Client: The target is peptide methionine sulfoxide reductase MsrB: MSRDEPRFDPERDEEWRSRLTPLQYHVTREGGTERPGTGSLNMEDRDGDYFCICCGNLLFTSQMKYDSGCGWPAFHTEHPEAGIRRLEDTSHGMVRVEVRCKDCDAHLGHVFDDGPLSLGGERYCINSASLDFVPEASQ

The starting binder is a nanobody, with both chains numbered sequentially: QVQLVESGGGLVQSGDSLRLSCTASGRDASIYDDGWYRQAPGKRRELVADITVGGTTNYADSVKGRFTISRDNTKDTVYLQMNSLKPEDTAVYYCNANNVITERNYWGKGTQVTVSS

Consultant: All structures and effects here are computed from models, not measured.

Client: In CDR3, Ile101 rests against target His92 and Met94. Arg104 salt-bridges target Asp114, hydrogen-bonds to the Ser68 and Asp114 backbones, and lies against the like-charged Arg123. Does I101T+R104E reduce the binder's affinity?

Consultant: Yes, predicted affinity drops, and no reliable complex emerges. Glutamate might repel target Asp114, but the replacements cannot be judged separately.

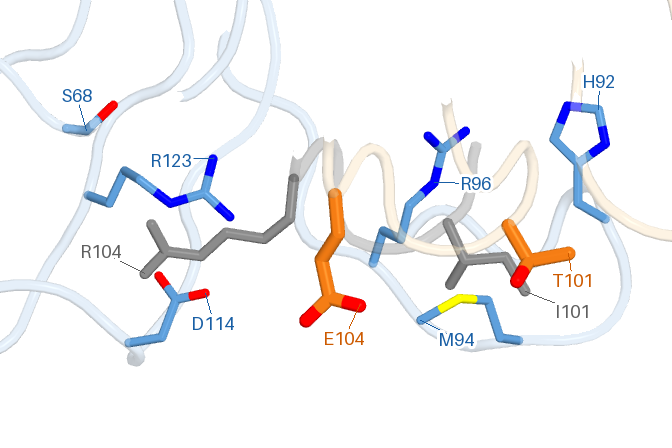
I101T+R104E near target His92, Met94, Asp114 and Arg123, with old side chains gray, new ones orange and target residues blue. Dashes in these pictures mark polar contacts in a single prediction; the text follows the consensus of the predictions, so the two can differ.

Client: Asn58 in CDR2 touches target Arg35. Glu103 in CDR3 contacts target Trp72, Phe112 and Cys125, salt-bridges Arg96, and hydrogen-bonds to His110 and, through its backbone, Arg123. Is binding enhanced by N58Y+E103F?

Consultant: No, predicted binding is essentially unaltered, so the parent sequence stays. Tyr58 still touches target Arg35. Phe103 loses the polar bonds but fits against target Trp72, His110, Phe112 and Cys125, so aromatic packing may compensate.

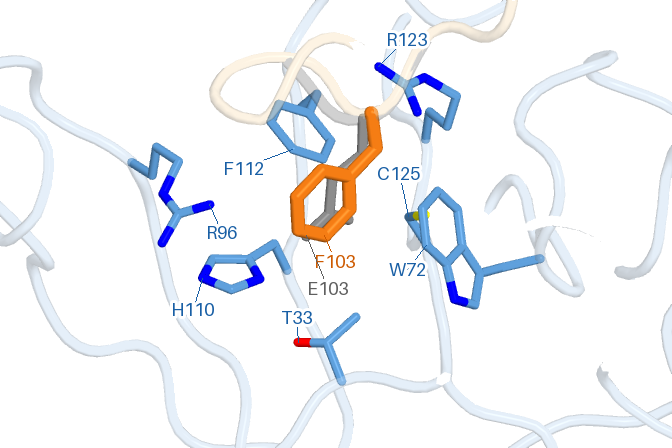
E103F with target Trp72, Arg96, His110, Phe112 and Cys125.

Client: Asn105 in CDR3 touches target Cys70 and hydrogen-bonds to its backbone, while Ile101 meets target His92 and Met94. Is binding lower or higher after I101V+N105R?

Consultant: Lower, by prediction, and the binder's placement becomes uncertain. Arginine may be too long to sit against that target loop, though valine could also contribute.

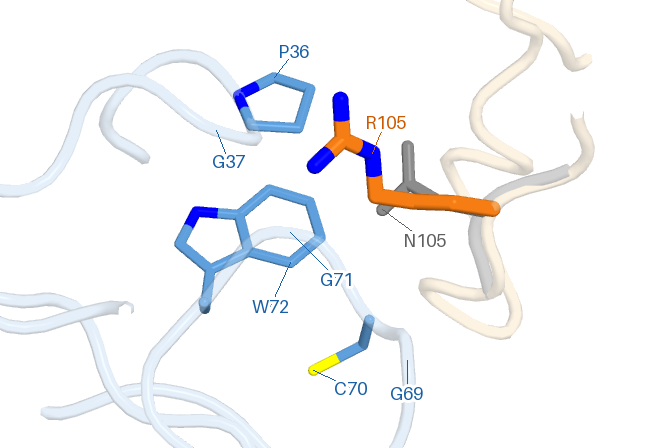
N105R beside target Gly69, Cys70, Gly71 and Trp72.

Client: Asp50 in CDR2 salt-bridges target Arg35. Does D50L+I101L, which also alters the side chain against target His92 and Met94, reduce affinity?

Consultant: Yes, in the model, which again finds no dependable arrangement. Leu50 may offer the arginine too little in exchange for the lost charge, but that is conjecture.

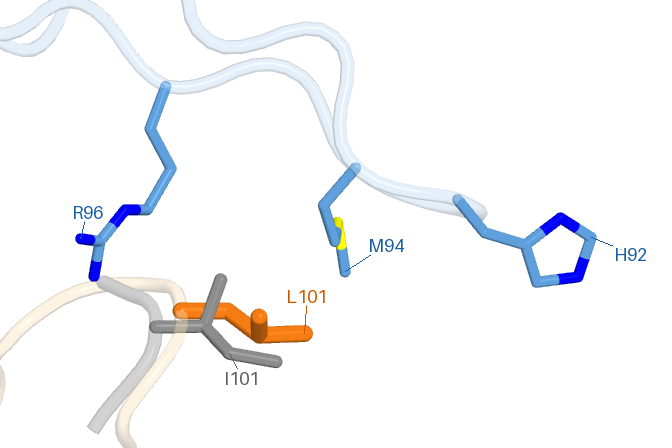
I101L near target His92, Met94 and Arg96.

Client: Is binding enhanced by D50Y+N105T, which replaces both the salt bridge partner of target Arg35 and the asparagine against target Cys70?

Consultant: Yes, predicted binding is enhanced, and this mutant becomes the parent sequence. Tyr50 lies against target Arg35 and Pro36, both good partners for an aromatic ring. Thr105 still touches target Cys70 and hydrogen-bonds to the Gly69 and Gly71 backbones, where a short polar side chain plausibly fits well. Either replacement could account for the gain.

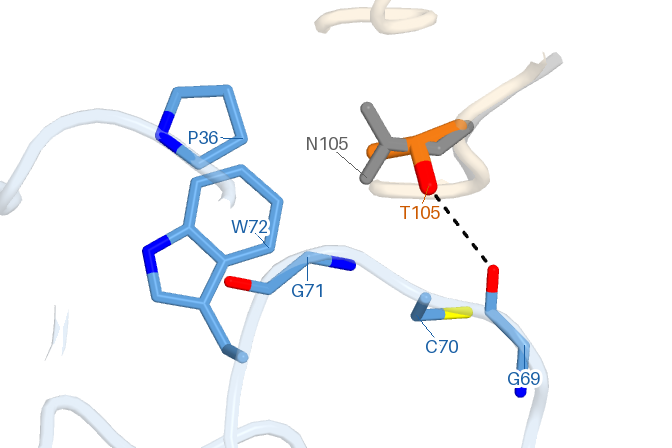
N105T with target Gly69, Cys70 and Gly71.

Client: In CDR3, the Thr102 backbone hydrogen-bonds to target Arg123. Arg104 now touches target Cys70 and Arg123 and still bonds to Asp114. Is binding lower or higher after T102L+R104W?

Consultant: Neither; the prediction is essentially the same, and the parent sequence stands. Leu102 keeps the backbone bond. Trp104 gives up target Asp114 but covers Ser68, Cys70 and Arg123, while binder Thr105 gains contact with target Pro36 and Trp72. Extra packing and relief of charge repulsion may offset the lost salt bridge.

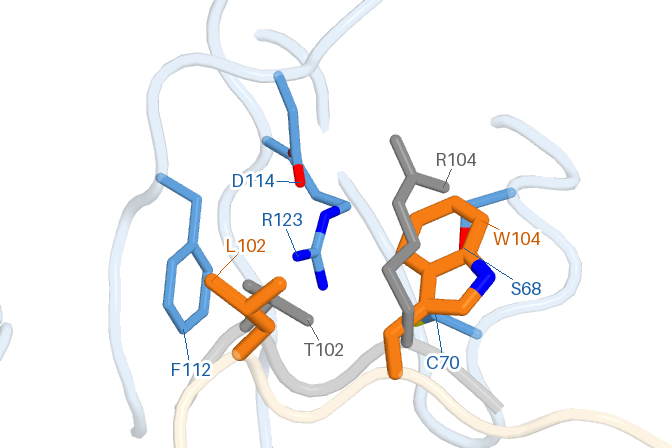
T102L+R104W near target Ser68, Cys70, Asp114 and Arg123.

Client: Tyr32 in CDR1 has no consistent target contact, and Ile101 still meets target His92 and Met94. Does Y32F+I101L reduce affinity?

Consultant: No, it leaves predicted affinity about as is, and neither replacement is kept. Phe32 makes no lasting contact, and Leu101 retains only target Met94. Leucine seems tolerable here, which casts suspicion on Leu50 in D50L+I101L, although the parent sequence differed.

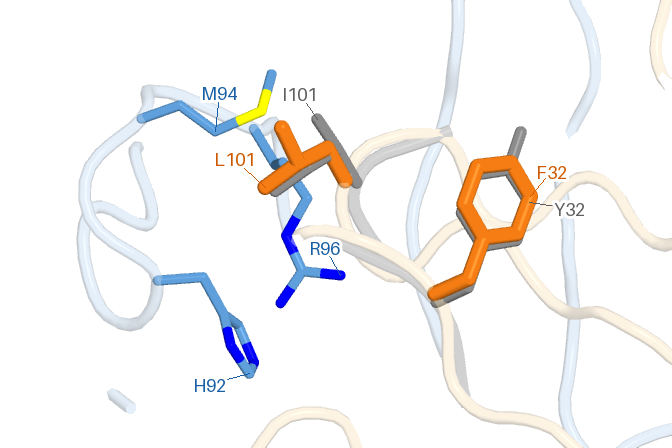
Y32F+I101L, with target His92, Met94 and Arg96.

Client: Glu103 and Arg104 carry the salt bridges to target Arg96 and Asp114, respectively. Is binding enhanced by E103M+R104V?

Consultant: No, it is essentially unaltered in the model, so the parent sequence remains. Met103 still contacts target Trp72, Phe112 and Cys125, Val104 touches Cys70, and the binder's Ile101 backbone gains a hydrogen bond to target Arg96. Both salt bridges disappear, suggesting that packing and backbone bonds can support this region.

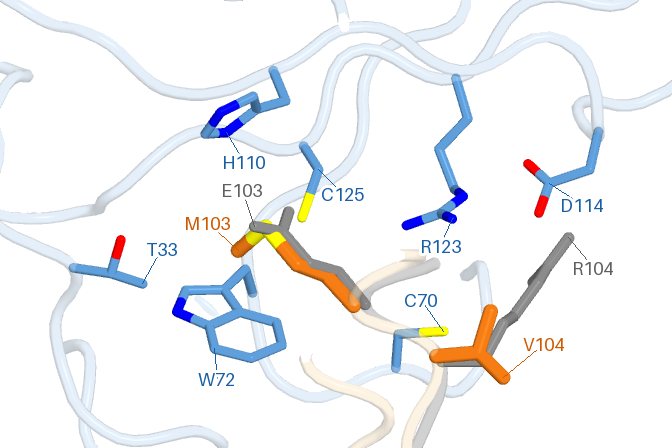
E103M+R104V near target Cys70, Trp72, Asp114 and Cys125.

Client: Ala29 in CDR1 makes no stable target contact, and Asn58 leans on target Arg35. Is binding lower or higher after A29I+N58E?

Consultant: Much higher, as predicted, making this the parent sequence. Glu58 salt-bridges target Arg35, giving it the acidic partner it has lacked since D50Y. Binder Thr105 also picks up target Pro36 and Trp72. Ile29 has no steady contact, so the salt bridge is the likelier cause, though it is not isolated.

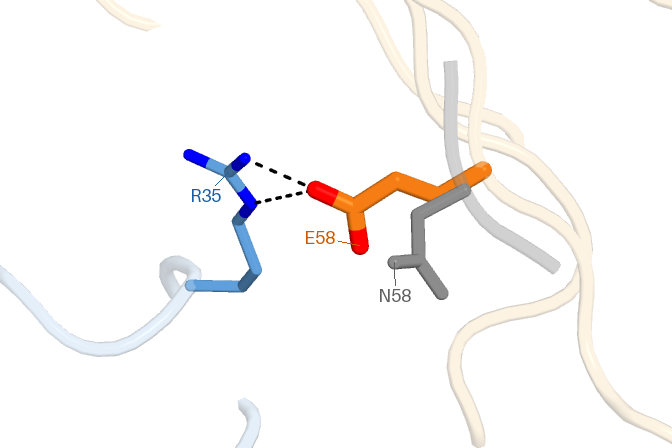
N58E beside target Arg35.

Client: Thr102 has its backbone bond to target Arg123, and Glu103 sits among target Trp72, Phe112 and Cys125, bonding to Arg96, His110 and Arg123. Does T102L+E103I reduce affinity?

Consultant: Yes, predicted affinity falls, and the mutant is dropped. Both backbone bonds and the packing persist, but Ile103 cannot bond to target Arg96 or His110. Binder Val100 also loses target His92, and Thr105 shifts a hydrogen bond from target Gly71 to Cys70. Since mutants with Phe103 or Met103 hold level, isoleucine's branching near the backbone may matter more than the missing charge.

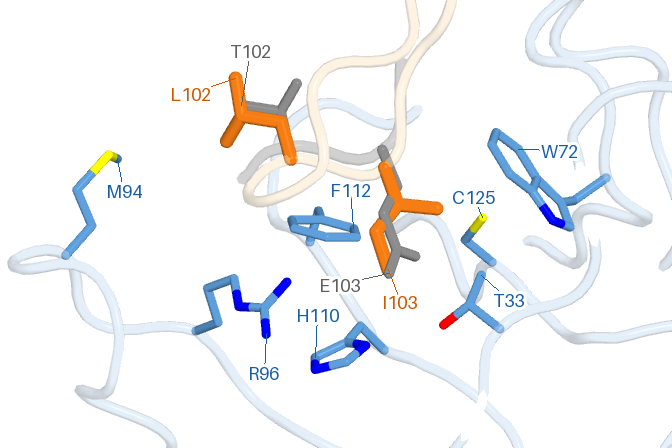
T102L+E103I with target Trp72, Arg96, His110, Phe112 and Cys125.

Client: Tyr50 lies on target Arg35 and Pro36, and the binder's Asn96 in CDR3 only grazes that proline. Is binding enhanced by Y50F+N96H?

Consultant: No, modelled binding is diminished, so both are discarded. Phe50 keeps the same partners and His96 presses on target Pro36. Binder Thr105 gains a bond to the target Gly69 backbone but loses Pro36 and Trp72. Histidine may crowd it, or the tyrosine hydroxyl may matter.

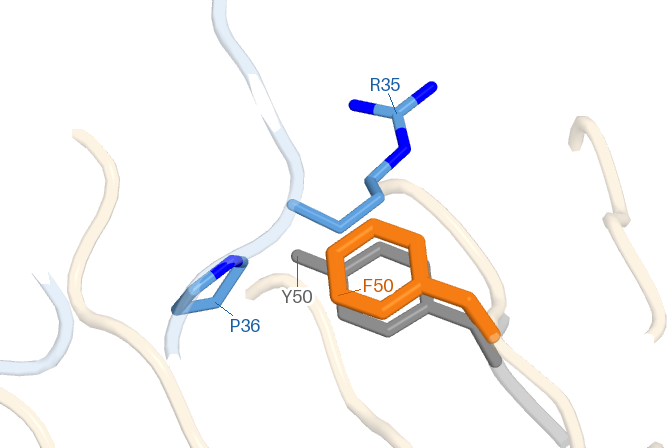
Y50F beside target Arg35 and Pro36.

Client: Asp33 in CDR1 just brushes target Arg35, while Tyr50 and Asn96 sit as before at target Pro36. Is binding lower or higher after D33G+Y50W+N96T?

Consultant: Lower, by prediction, and the parent sequence stays. Trp50 still covers target Arg35 and Pro36, but Gly33 and Thr96 make no steady contact. Binder Thr105 loses target Trp72 and swaps its Gly71 bond for Cys70. These small shifts single out no replacement.

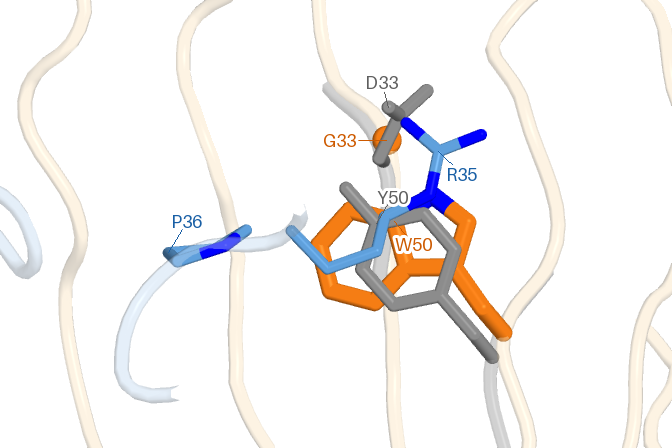
D33G+Y50W near target Arg35 and Pro36.

Client: Glu58 pairs with target Arg35, and Glu103 with target Arg96 and His110. Does E58D+E103H reduce affinity?

Consultant: Yes, predicted affinity declines, so the glutamates stay. Asp58 preserves its salt bridge. His103 still touches target Trp72, Phe112 and Cys125 but loses Arg96, His110 and Arg123. Histidine may supply neither glutamate's bonds nor a good hydrophobic substitute, though aspartate's shorter reach could also count.

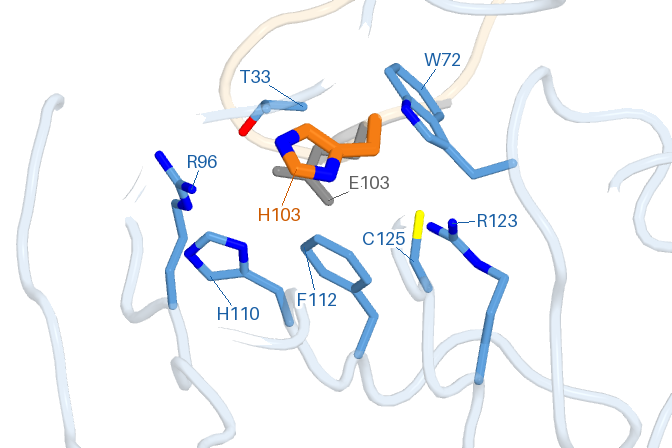
E103H among target Trp72, Arg96, His110, Phe112 and Cys125.

Client: In CDR3, Asn98 contacts target Pro36 and Trp72. Val100 touches target His92 and bonds through its backbone to Arg96, and Ile101 lies against target His92, Met94 and Arg96. Is binding enhanced by N98L+V100I+I101G?

Consultant: Yes, the model shows enhanced binding, and this becomes the parent sequence. Leu98 offers target Pro36 and Trp72 a hydrophobic partner. Ile100 keeps its predecessor's contacts and reaches target Met94, as binder Ile31 now does, while Gly101 only skims the surface. Glycine may make room for its neighbors, but the credit cannot be divided. The gain comes despite binder Arg104 losing target Cys70 and Thr105 losing target Gly71 and Trp72.

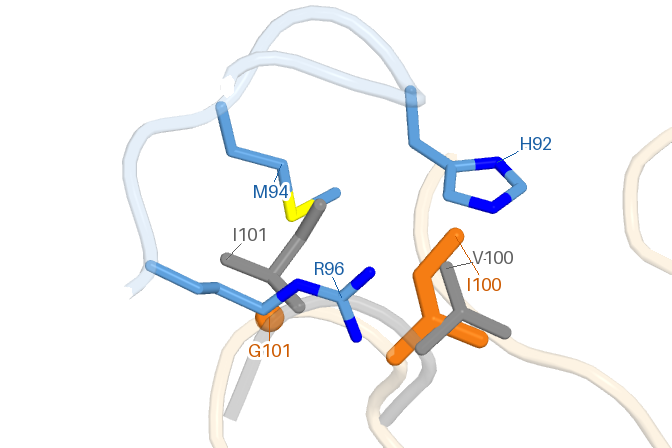
V100I+I101G with target His92, Met94 and Arg96.

Client: Thr52 in CDR2 scarcely reaches target Arg35, which Glu58 salt-bridges. Is binding lower or higher after T52R+E58N?

Consultant: Much lower, as computed, and neither is kept. Arg52 puts positive charge beside target Arg35, Asn58 loses steady contact, and Tyr50 comes off target Pro36. Binder Asp33 forms a salt bridge to target Arg35, apparently too little to offset the repulsion and the missing glutamate.

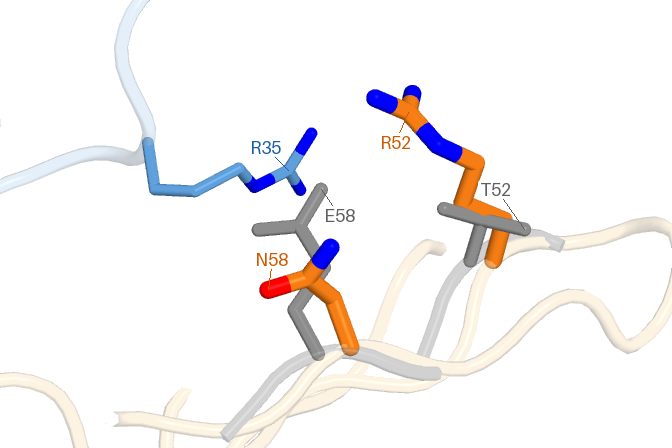
T52R+E58N around target Arg35.

Client: Asp33 lightly touches target Arg35, and Gly101 skims target Met94, Arg96 and Phe112. Does D33Y+G101P reduce affinity?

Consultant: Yes, predicted affinity falls sharply, with no trustworthy complex. Proline could distort CDR3 between its backbone bonds to the target, and tyrosine removes an acid near target Arg35, but the cause is unresolved.

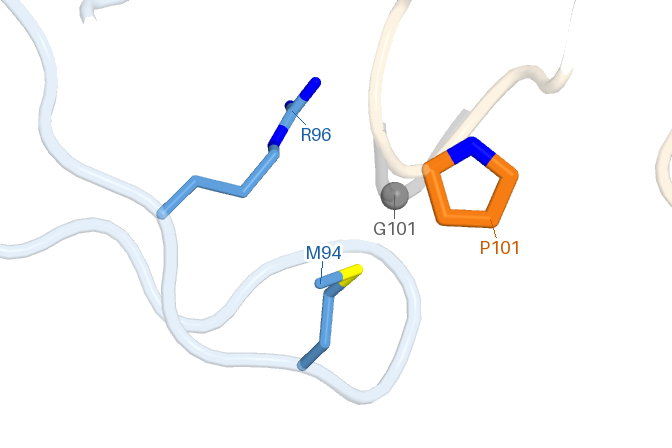
G101P near target Met94 and Arg96.

Client: Which design is best overall?

Consultant: It carries A29I+D50Y+N58E+N98L+V100I+I101G+N105T, with a confidently modelled interface and predicted binding far above the start: QVQLVESGGGLVQSGDSLRLSCTASGRDISIYDDGWYRQAPGKRRELVAYITVGGTTEYADSVKGRFTISRDNTKDTVYLQMNSLKPEDTAVYYCNALNIGTERTYWGKGTQVTVSS

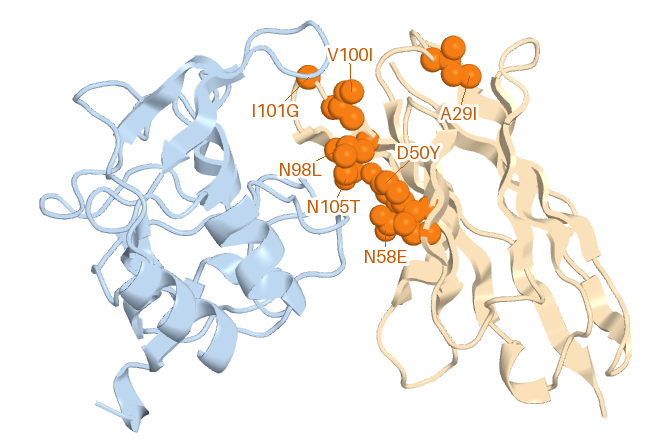
The final complex, with the target pale blue, the binder pale orange and side chains that differ from the start as orange spheres.

Client: What does this target want from a binder?

Consultant: Around target Arg35 and Pro36, the predictions favor glutamate at binder position 58 and tyrosine at 50. The framework helps, with Tyr37 bonding to the target Pro36 backbone and Leu47 touching target Arg35 and Thr38.

In CDR3, they favor leucine at 98 against target Pro36 and Trp72, isoleucine at 100 against target His92 and Met94, glycine at 101, and threonine at 105 beside target Gly69. Binder backbone bonds run from 100 to target Arg96 and from 102 and 103 to target Arg123. Glu103 and Arg104 pair with target Arg96 and Asp114, though some hydrophobic substitutes appear tolerated.

The predictions discourage positive charge near target Arg35 and, less certainly, Leu50, Pro101, Ile103, His103, Glu104 and Arg105 in the binder. Each appears only alongside another replacement, so these cautions are inferences.